The target is endonuclease V, from the TACK group of archaea, and the binder is a nanobody. Both chains are numbered straight through from the first residue shown.

Target: MTLSEVKGSFSIERLHEAQLLLSKKVILEDMLPTKIRYIAGVDVAYGRNDWAIGAVAVMDYDSLNLVEAQTAWRKVTFPYIPTLLAFREVPPAVLCYKKLRSQPDVLLVDGHGRAHPYRCGFASHLGVVLGKPTIGVAKSRLIGEVENFEGDFAYLKHNGEIIGAVVRILPARKPVYVSVGHMVSLETALRIVKHCTKYSNSPEPLRKAHQIASKEKRKNQTSFKF

Starting nanobody: QVQLQESGGGLEQPGGSLRLSCATSGVTLNSLLMGWYRQAPGKQRELVATFLMGILPVYADFVEGRFTISRDNAKNTVYLQMNGLRPEDTAVYYCHAFVALPRQRRAYDYWGQGTQVTVSS

The two are predicted to dock like this:
């Protein structure tokens, strides 16, 4: 017999093991230029029939004007599990990134970085795959306890480790959860998020990426009606 | 139908090299995981190396840079180049795929029959 067939079973533990090994590749020190020229926002939306729509919005760092936008579609083949979001969202995000003509110095990613049980959320996973500085910005907490606020932010701790921060630069708006993805310090991540905050605590590159993803999603839903 | 067939195992001296091959059919090398596990006598099966979503290789700590996973998409084959072999590398090596099957809305593990690697003490 030259080939064999072995029946499979579903187990998320193998994916968690891979996330733990991947987390060891994450760099927690600044490896981005002192002067940031371009910053990107990355978001993924979901359309009909198990399609994911990745969107990347590249902005000039100083002006926050849009420089380039890209989208990419990818069929989703993995079920939704909160700690395994990266396995759904990294592929369409990578496809978007590969279309870019401009070169962002840092990416803001809609999702957690190190604020994750295996210290390897979507932002960390994407950063390691791309070899680029990334910052996770999420709308809700996945893990950790919020400490006392000191001005605009409060540290988020888990098992004695600072894993990120809750940020409320605009106190009347919903806060966001910021964590290191890859190749950036938490202090630099917080400074970048603050710089990019205008209309909500969600920074402008992510607001723009969300708008682009939503517009593309609406095309998918309406184009079949024609 | 998924089929995984290993080859390339054998007996080697400490410090020697072996190259394992896994011929695949019925599965894409861009699966969620595609790579190698091993099981020594009396021990649980453990990850050696795997491609994550067809792109990023990850390795167990005990590999310590001695093994390299690679792939040839044209031949539907995954390889494990094993250098600097040690007696503790003695095990059955299994090809492994973790595959999402959208039509069935499930994900499955698939295993080969295994190939024996023996490193003399």
């Amino acid at each position: 017999m030259t080939l064999s067939e072995v029946k499979g079973s579903f187990s998320i533990e193998r994916l968690h093991e891979a996330q733990l090994l991947l987390s060891k590749k994450v760099i927690l020190e600044d490896m981005l230029p002192t002067k940031i020229r371009y910053i990107a926002g990355v978001d993924v939306a979901y359309g009909r029939n198990d399609w994911a729509i990745g969107a990347v919005a590249v902005m000039d760092y100083d002006s926050l004007n849009l420089v380039e936008a890209q989208t990419a579609w990818r069929k989703v083949t993995f079920p939704y599990i909160p700690t395994l979001l990266a396995f759904r969202e990294v592929p369409p995000a990578v496809l978007c990134y590969k279309k870019l003509r401009s070169q962002p110095d840092v990416l803001l990613v809609d999702g957690h970085g190190r604020a994750h049980p295996y210290r390897c959320g979507f932002a960390s996973h994407l950063g390691v795959v791309l070899g680029k500085p990334t910052i996770g910005v999420a709308k809700s907490r996945l893990i950790g306890e919020v400490e006392n606020f000191e001005g605009d932010f409060a540290y988020l701790k888990h098992n004695g480790e600072i894993i990120g921060a809750v940020v409320r630069i605009l106190p009347a708006r919903k806060p966001v959860y910021v964590s290191v993805g890859h190749m950036v310090s938490l202090e630099t991540a917080l400074r970048i998020v603050k710089h990019c905050t205008k209309y909500s605590n969600s920074p402008e590159p992510l607001r723009k990426a969300h708008q682009i993803a939503s517009k593309e999603k609406r095309k998918n839903q309406t184009s079949f009606k024609f | 139908q998924v089929q995984l067939q290993e080859s390339g195992g054998g007996l080697e001296q400490p410090g020697g090299s072996l190259r394992l091959s896994c011929a695949t059919s019925g599965v894409t090398l861009n699966s969620l995981l595609m790579g190698w596990y091993r099981q020594a006598p009396g021990k649980q099966r453990e990850l050696v190396a795997t491609f994550l979503m067809g792109i990023l290789p990850v390795y167990a700590d005990f590999v310590e840079g001695r093994f390299t996973i690679s792939r040839d998409n044209a031949k539907n084959t995954v390889y494990l180049q094993m250098n600097g072999l040690r007696p503790e590398d003695t095990a059955v090596y299994y090809c492994h795929a973790f595959v999402a099957l959208p039509r069935q809305r499930r994900a499955y593990d698939y295993w080969g029959q295994g190939t024996q690697v023996t490193v003399s003490s």

Nobody measured any binding for what follows: the structures and the effects of every swap are computed predictions.

The first mutant carried two swaps, L29F + A107L, one in CDR1 and one in CDR3. The predicted verdict was strongly stabilizing for binding, so both swaps were carried forward. In the starting design, Ala107 touched only the target's Phe10. Leu107 reached Val6, Phe10, Phe78 and Pro79, and its backbone hydrogen-bonded with the backbones of Lys7 and Ser9. My inference is that the larger, greasy side chain suited this oily patch better. Nearby, the binder's Arg105 gained a salt bridge with the target's Glu5. Residue 29 had no steady target contact before or after, but the swaps came together, so neither gets sole credit.

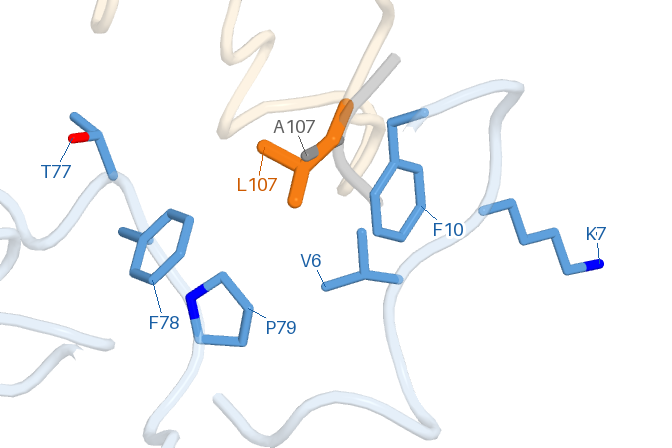
Close-up of A107L, with the old side chain in gray, the new one in orange, and target residues including Val6, Phe10, Phe78 and Pro79 in blue. Each close-up shows one of several predicted models, with close polar atoms joined by dashes; the text follows the consensus of the predictions, so the two can differ.

Next came L32V + A100V, in CDR1 and CDR3. What this pair did, basically, was reduce predicted binding, and the best design so far stayed as it was. The odd thing is that the swapped residues lost nothing themselves. Val32 kept Phe78 and Phe87 and added Leu15, while Val100 kept Thr77 and added Phe78 and Pro79. The losses were next door: Phe98 let go of the target's Phe10, and Arg105 lost its salt bridge with Glu5. Losing that charge pair may be part of the story, but the contacts don't settle it.

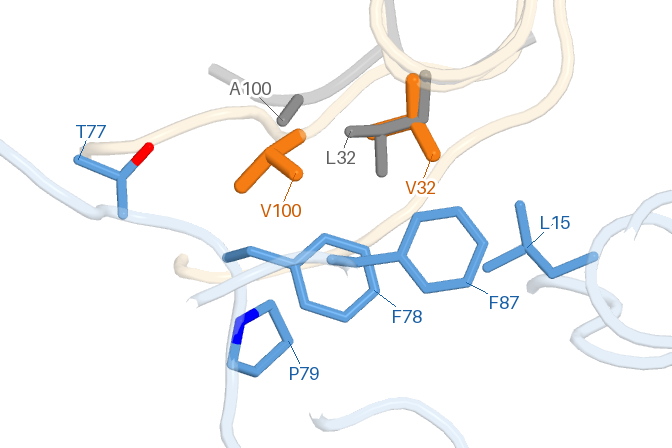
Close-up of L32V and A100V beside the target's Leu15, Thr77, Phe78, Pro79 and Phe87.

The next mutant was L52H + R105M, in CDR2 and CDR3. Due to these swaps, the interaction was predicted to be badly undermined, and they were dropped. His52 actually held on to Leu22, Phe87 and His125, and added Ala18 plus a hydrogen bond to His125. Position 105 changed more. Arg105 had paired with the target's Glu5 and Asp50, and Met105 packed against Phe78 and Pro79 instead. Methionine has no charge to offer those acids, which is a plausible reason for the drop, though the two swaps were never separated.

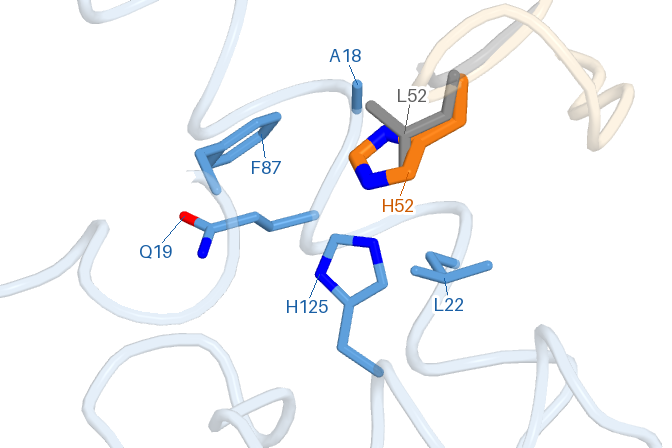
Close-up of L52H near the target's Ala18, Leu22, Phe87 and His125.

Then L52T + R106S, again CDR2 plus CDR3. Under this pair, the interface was predicted to become neither stronger nor weaker, so the best design so far didn't change. Leu52 had packed on Leu22, Phe87 and His125, while Thr52 made only light contact with Ala18, Leu22 and His125. Arg106 had packed on Lys7, and Ser106 just grazed Val6 and Lys7. Met53 picked up Val90, which may have made up for some of that, but the contacts alone don't explain such an even result.

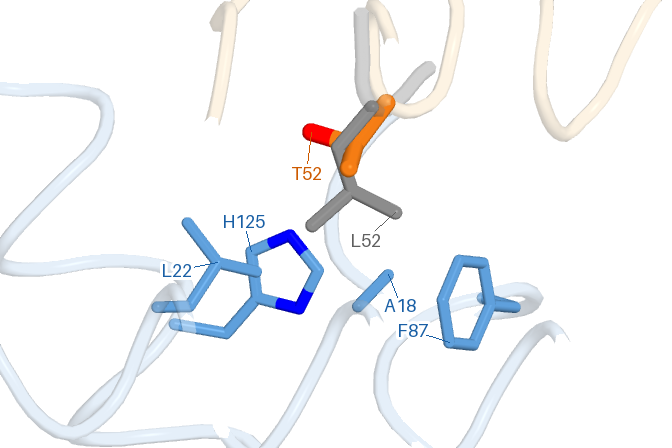
Close-up of L52T near the target's Ala18, Leu22, Phe87 and His125.

The mutant after that was M53L + Y108E, in CDR2 and CDR3. Honestly, it looked like an improvement, a plain one on the predictions, and it became the best design so far. Met53 had packed on Phe87 and Pro91; Leu53 kept both and added Val90. Tyr108 had packed on Gly8 and Ser9. Glu108 still packed on Gly8, and its side chain hydrogen-bonded to the backbone of Ser9. A polar side chain making a polar contact there fits the gain, as does leucine among greasy neighbors, but the credit has to be shared.

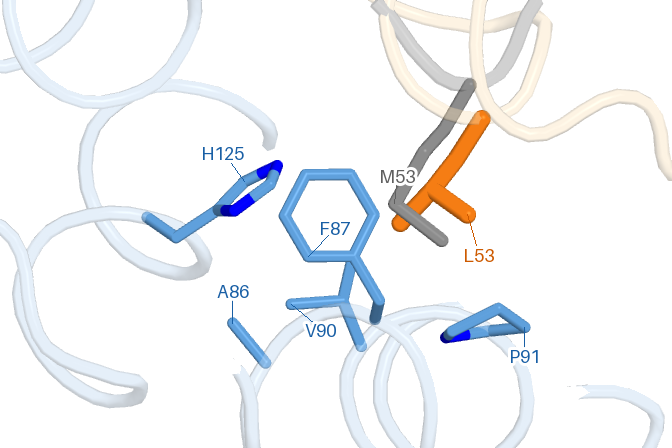
Close-up of M53L near the target's Phe87, Val90 and Pro91.

Next, three swaps at once: L52T + I55L + A100P, two in CDR2 and one in CDR3. The predicted verdict was strongly destabilizing for binding, and none was kept. Before, Leu52 packed on Ala18, Phe87 and His125, Ile55 on Val129, and Ala100 on Thr77. Afterward, the model could no longer place the nanobody on the target with any confidence. That leaves no reliable contacts to reason from, and no way to say which swap did the damage.

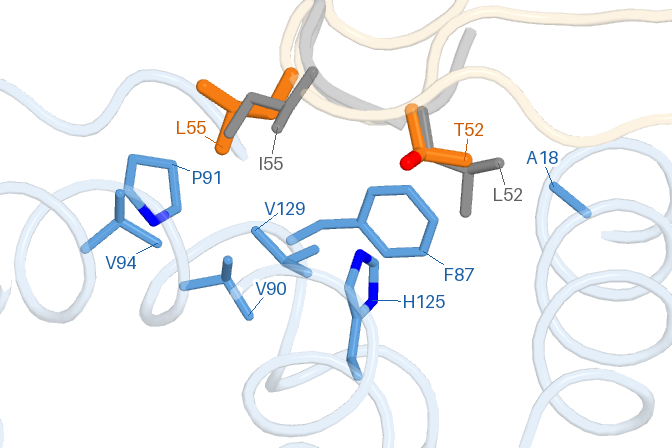
Close-up of L52T and I55L near the target's Ala18, Phe87, His125 and Val129.

A100P came back in the next mutant, this time with F98L, both in CDR3. What F98L + A100P did, basically, was leave predicted binding about as it was, so the best design so far stood. Phe98 had packed on Phe10 and Leu15; Leu98 packed on Ser11 and Leu15. Pro100 stayed on Thr77, just like Ala100. Leucine is still greasy, which may be why it could stand in for phenylalanine. Two backbone hydrogen bonds with Lys7, from residues 105 and 107, disappeared without a clear predicted cost.

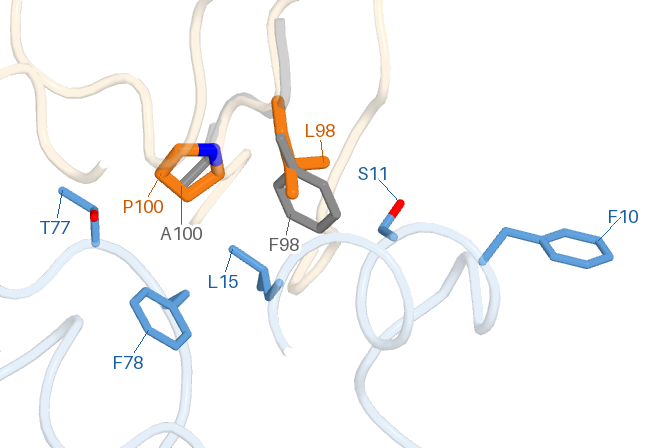
Close-up of F98L and A100P near the target's Phe10, Ser11, Leu15 and Thr77.

Then Y59N + D109N, in CDR2 and CDR3. Due to this pair, the interaction was predicted to be severely undermined, and the swaps were discarded. Residue 59 only brushed Leu21, before and after. Asp109, though, had a salt bridge with the target's Arg14, a backbone hydrogen bond with Ser9, and a side-chain hydrogen bond to the backbone of Ser11. Asn109 kept only faint contact with that area. Asparagine is neutral, so it can't form the salt bridge, and that is the likeliest reason here.

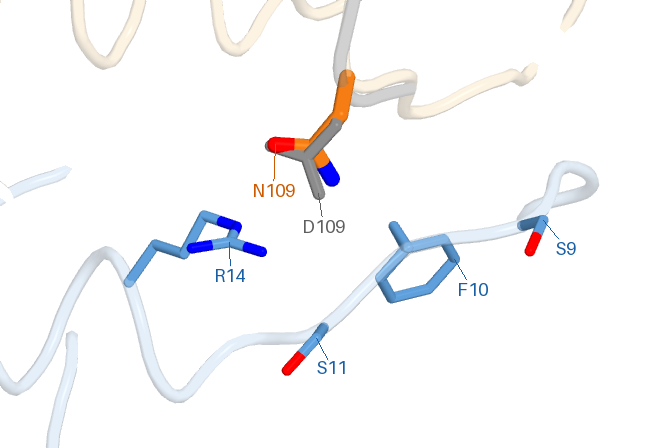
Close-up of D109N near the target's Ser9, Phe10, Ser11 and Arg14.

L52T + R106S also returned, now on the improved background. Under these swaps, the interface was once more predicted to become neither stronger nor weaker, and the best design so far was unchanged. Leu52 had packed on Ala18, Phe87 and His125; Thr52 only lightly touched Ala18 and His125. Ser106 still packed on Lys7, as Arg106 had. So the pair was tolerated in two backgrounds, even though threonine gave up greasy contact. The contacts don't say why.

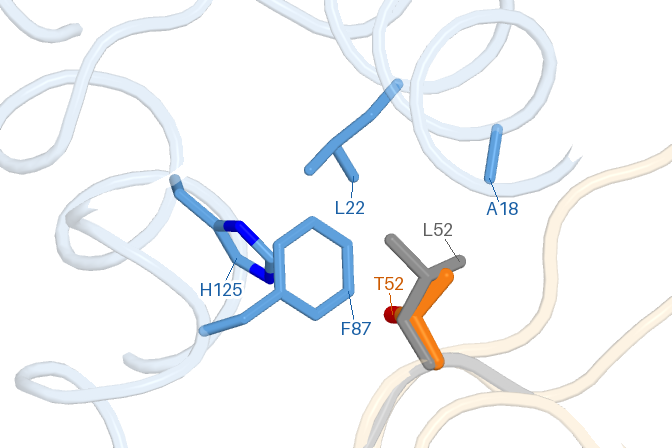
Close-up of L52T on the improved background, near the target's Ala18, Phe87 and His125.

The next mutant had N30D + L32P in CDR1 and P57A in CDR2. Honestly, it looked like an improvement, again a plain one by prediction, and all three swaps were carried forward. Asn30 had no steady contact, whereas Asp30 formed a salt bridge with the target's Arg74. Opposite charges attract, so that is a sensible candidate for the gain. Pro32 kept Phe78 and Phe87 but lost Leu15, and residue 57 lightly touched Lys25 either way. Still, nothing here isolates N30D.

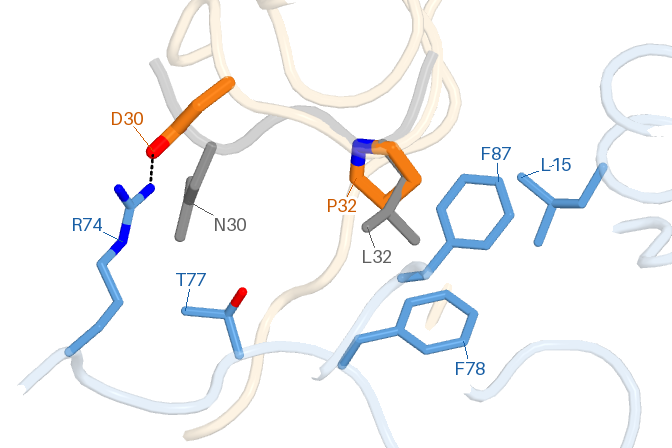
Close-up of N30D and L32P near the target's Leu15, Arg74, Phe78 and Phe87.

Back in CDR3, the next mutant was R106Q + L107T. The predicted verdict was destabilizing for binding, so the best design so far held. Arg106 had packed on Lys7, and Gln106 found no steady partner. Leu107 had covered Val6, Phe10, Phe78 and Pro79, with a backbone hydrogen bond to Lys7; Thr107 kept only Phe78. Threonine is smaller and more polar, which probably suits that greasy patch less well. Glu108 also lost its contacts with Gly8 and Ser9.

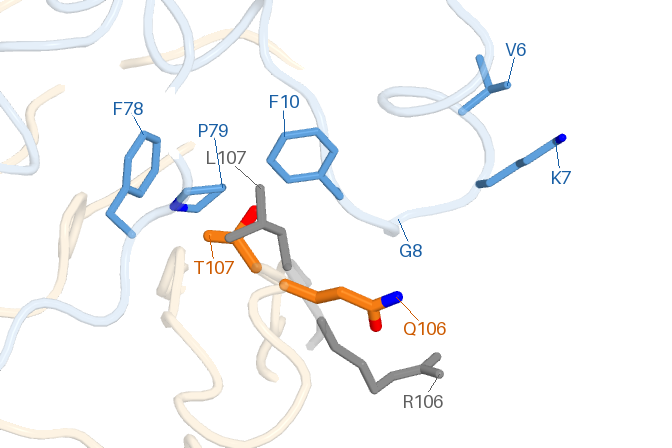
Close-up of R106Q and L107T near the target's Val6, Lys7, Phe10, Phe78 and Pro79.

Then L53V + F98H, CDR2 and CDR3. What this pair did, basically, was reduce predicted binding by a lot, and it was set aside. Leu53 had packed on Phe87, Val90 and Pro91, and the shorter Val53 lost Val90. His98 kept the same partners as Phe98, Phe10 and Leu15, but histidine is more polar, so it may suit them less. The listed contacts look too similar to account for such a large drop, and the blame can't be divided.

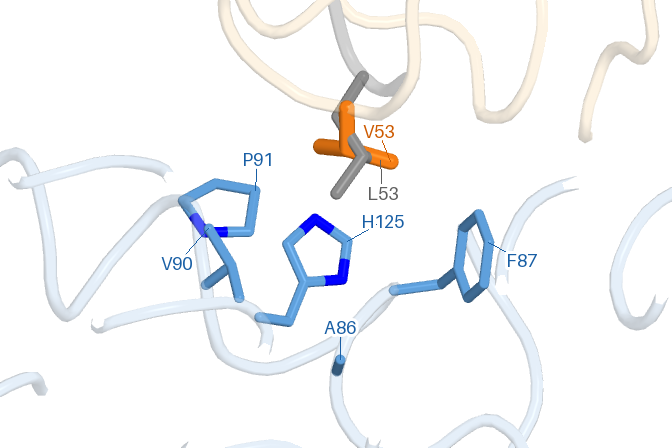
Close-up of L53V near the target's Phe87, Val90 and Pro91.

F98L turned up again, now with Q104R, both in CDR3. Due to these swaps, the interaction was predicted to be more or less undisturbed, and the best design so far stayed put. Leu98 again traded Phe10 for Ser11 while keeping Leu15. Residue 104 had no steady target contact as glutamine or as arginine. Arg105 and Arg106 lost contacts with Met1 and Lys7, yet the prediction barely moved. Leucine's greasy character again seems an adequate substitute at 98.

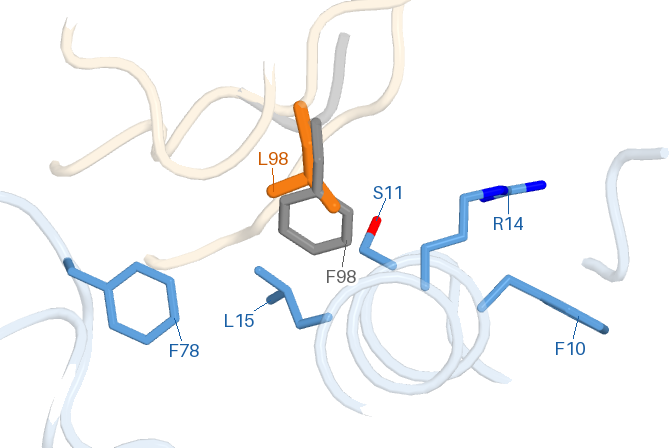
Close-up of F98L near the target's Phe10, Ser11 and Leu15.

Next was Y59R + A100N + L107E, one swap in CDR2 and two in CDR3. Under these three, the interface was predicted to become weaker, and none was kept. Arg59 only grazed Leu21, as Tyr59 had. Asn100 swapped Phe78 for Thr77, with a hydrogen bond. Leu107 had packed on Val6, Phe10, Phe78 and Pro79, and Glu107 kept only Pro79. A charged side chain is a poor match for greasy neighbors, so L107E is a reasonable suspect, though not a proven one.

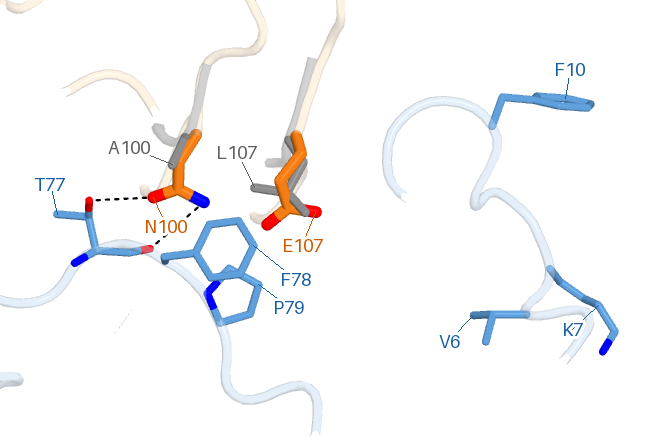
Close-up of A100N and L107E near the target's Val6, Phe10, Thr77, Phe78 and Pro79.

The mutant that followed was P32L + A57P + V58L, which put back the earlier residues at 32 and 57 and added a new swap in CDR2. Honestly, it looked like a step backward in the predictions, and the best design so far survived. Pro32 had packed on Phe78 and Phe87; Leu32 kept only Phe78. Pro57 lost the light touch on Lys25. Leu58 kept all of Val58's partners, Ala18, Leu21 and Leu22. The lost greasy contact with Phe87 may matter, but the three swaps weren't separated.

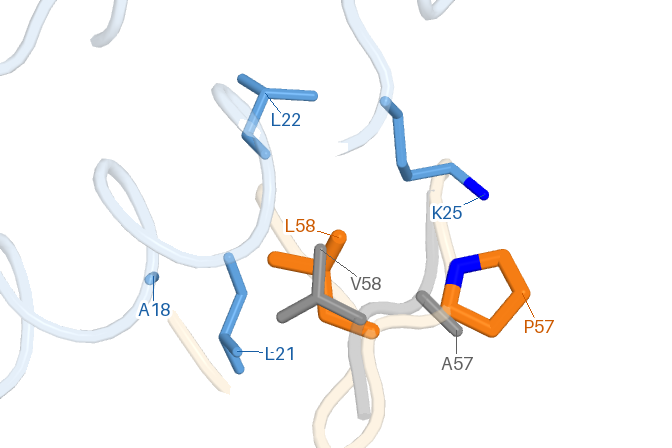
Close-up of A57P and V58L near the target's Ala18, Leu21, Leu22 and Lys25.

That was the last mutant. The overall best is the one that brought in N30D + L32P + P57A, on top of L29F, A107L, M53L and Y108E. It is predicted to bind far better than the starting design.

Best design: QVQLQESGGGLEQPGGSLRLSCATSGVTFDSPLMGWYRQAPGKQRELVATFLLGILAVYADFVEGRFTISRDNAKNTVYLQMNGLRPEDTAVYYCHAFVALPRQRRLEDYWGQGTQVTVSS

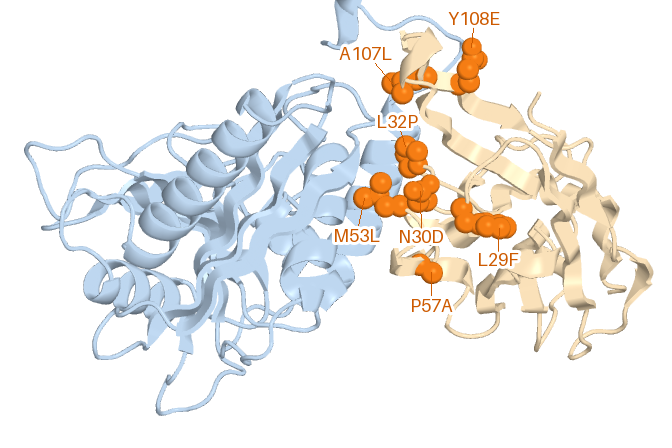
The whole complex, with the target in pale blue, the nanobody in pale orange, and side chains that differ from the start as orange spheres.

So what does this target want from a binder? The predictions favor a greasy CDR3 residue at 107, facing Val6, Phe10, Phe78 and Pro79. Leucine arrived with a large gain, and both mutants that replaced it, with threonine or glutamate, came out worse. Each had other swaps too, but the trend is consistent.

They also favor acids where the target offers positive charge: Asp109 against Arg14, and, more tentatively, Asp30 against Arg74. Losing the charge at 109 is the thing to avoid, with the caveat that Y59N came along. Glu108, reaching the backbone of Ser9, looks useful, but it arrived together with M53L.

In CDR2, leucine at 53 fits against Phe87, Val90 and Pro91 and looks better than methionine or valine, though never in isolation. Position 52 is less clear: threonine was tolerated twice alongside R106S, but sat in a much worse mutant with other partners. At 98, phenylalanine and leucine look interchangeable, while histidine is a risk. Proline at 32 looks favorable, but it always changed along with residue 57. And I'd be wary of removing Arg105's charge, on the strength of a single paired mutant.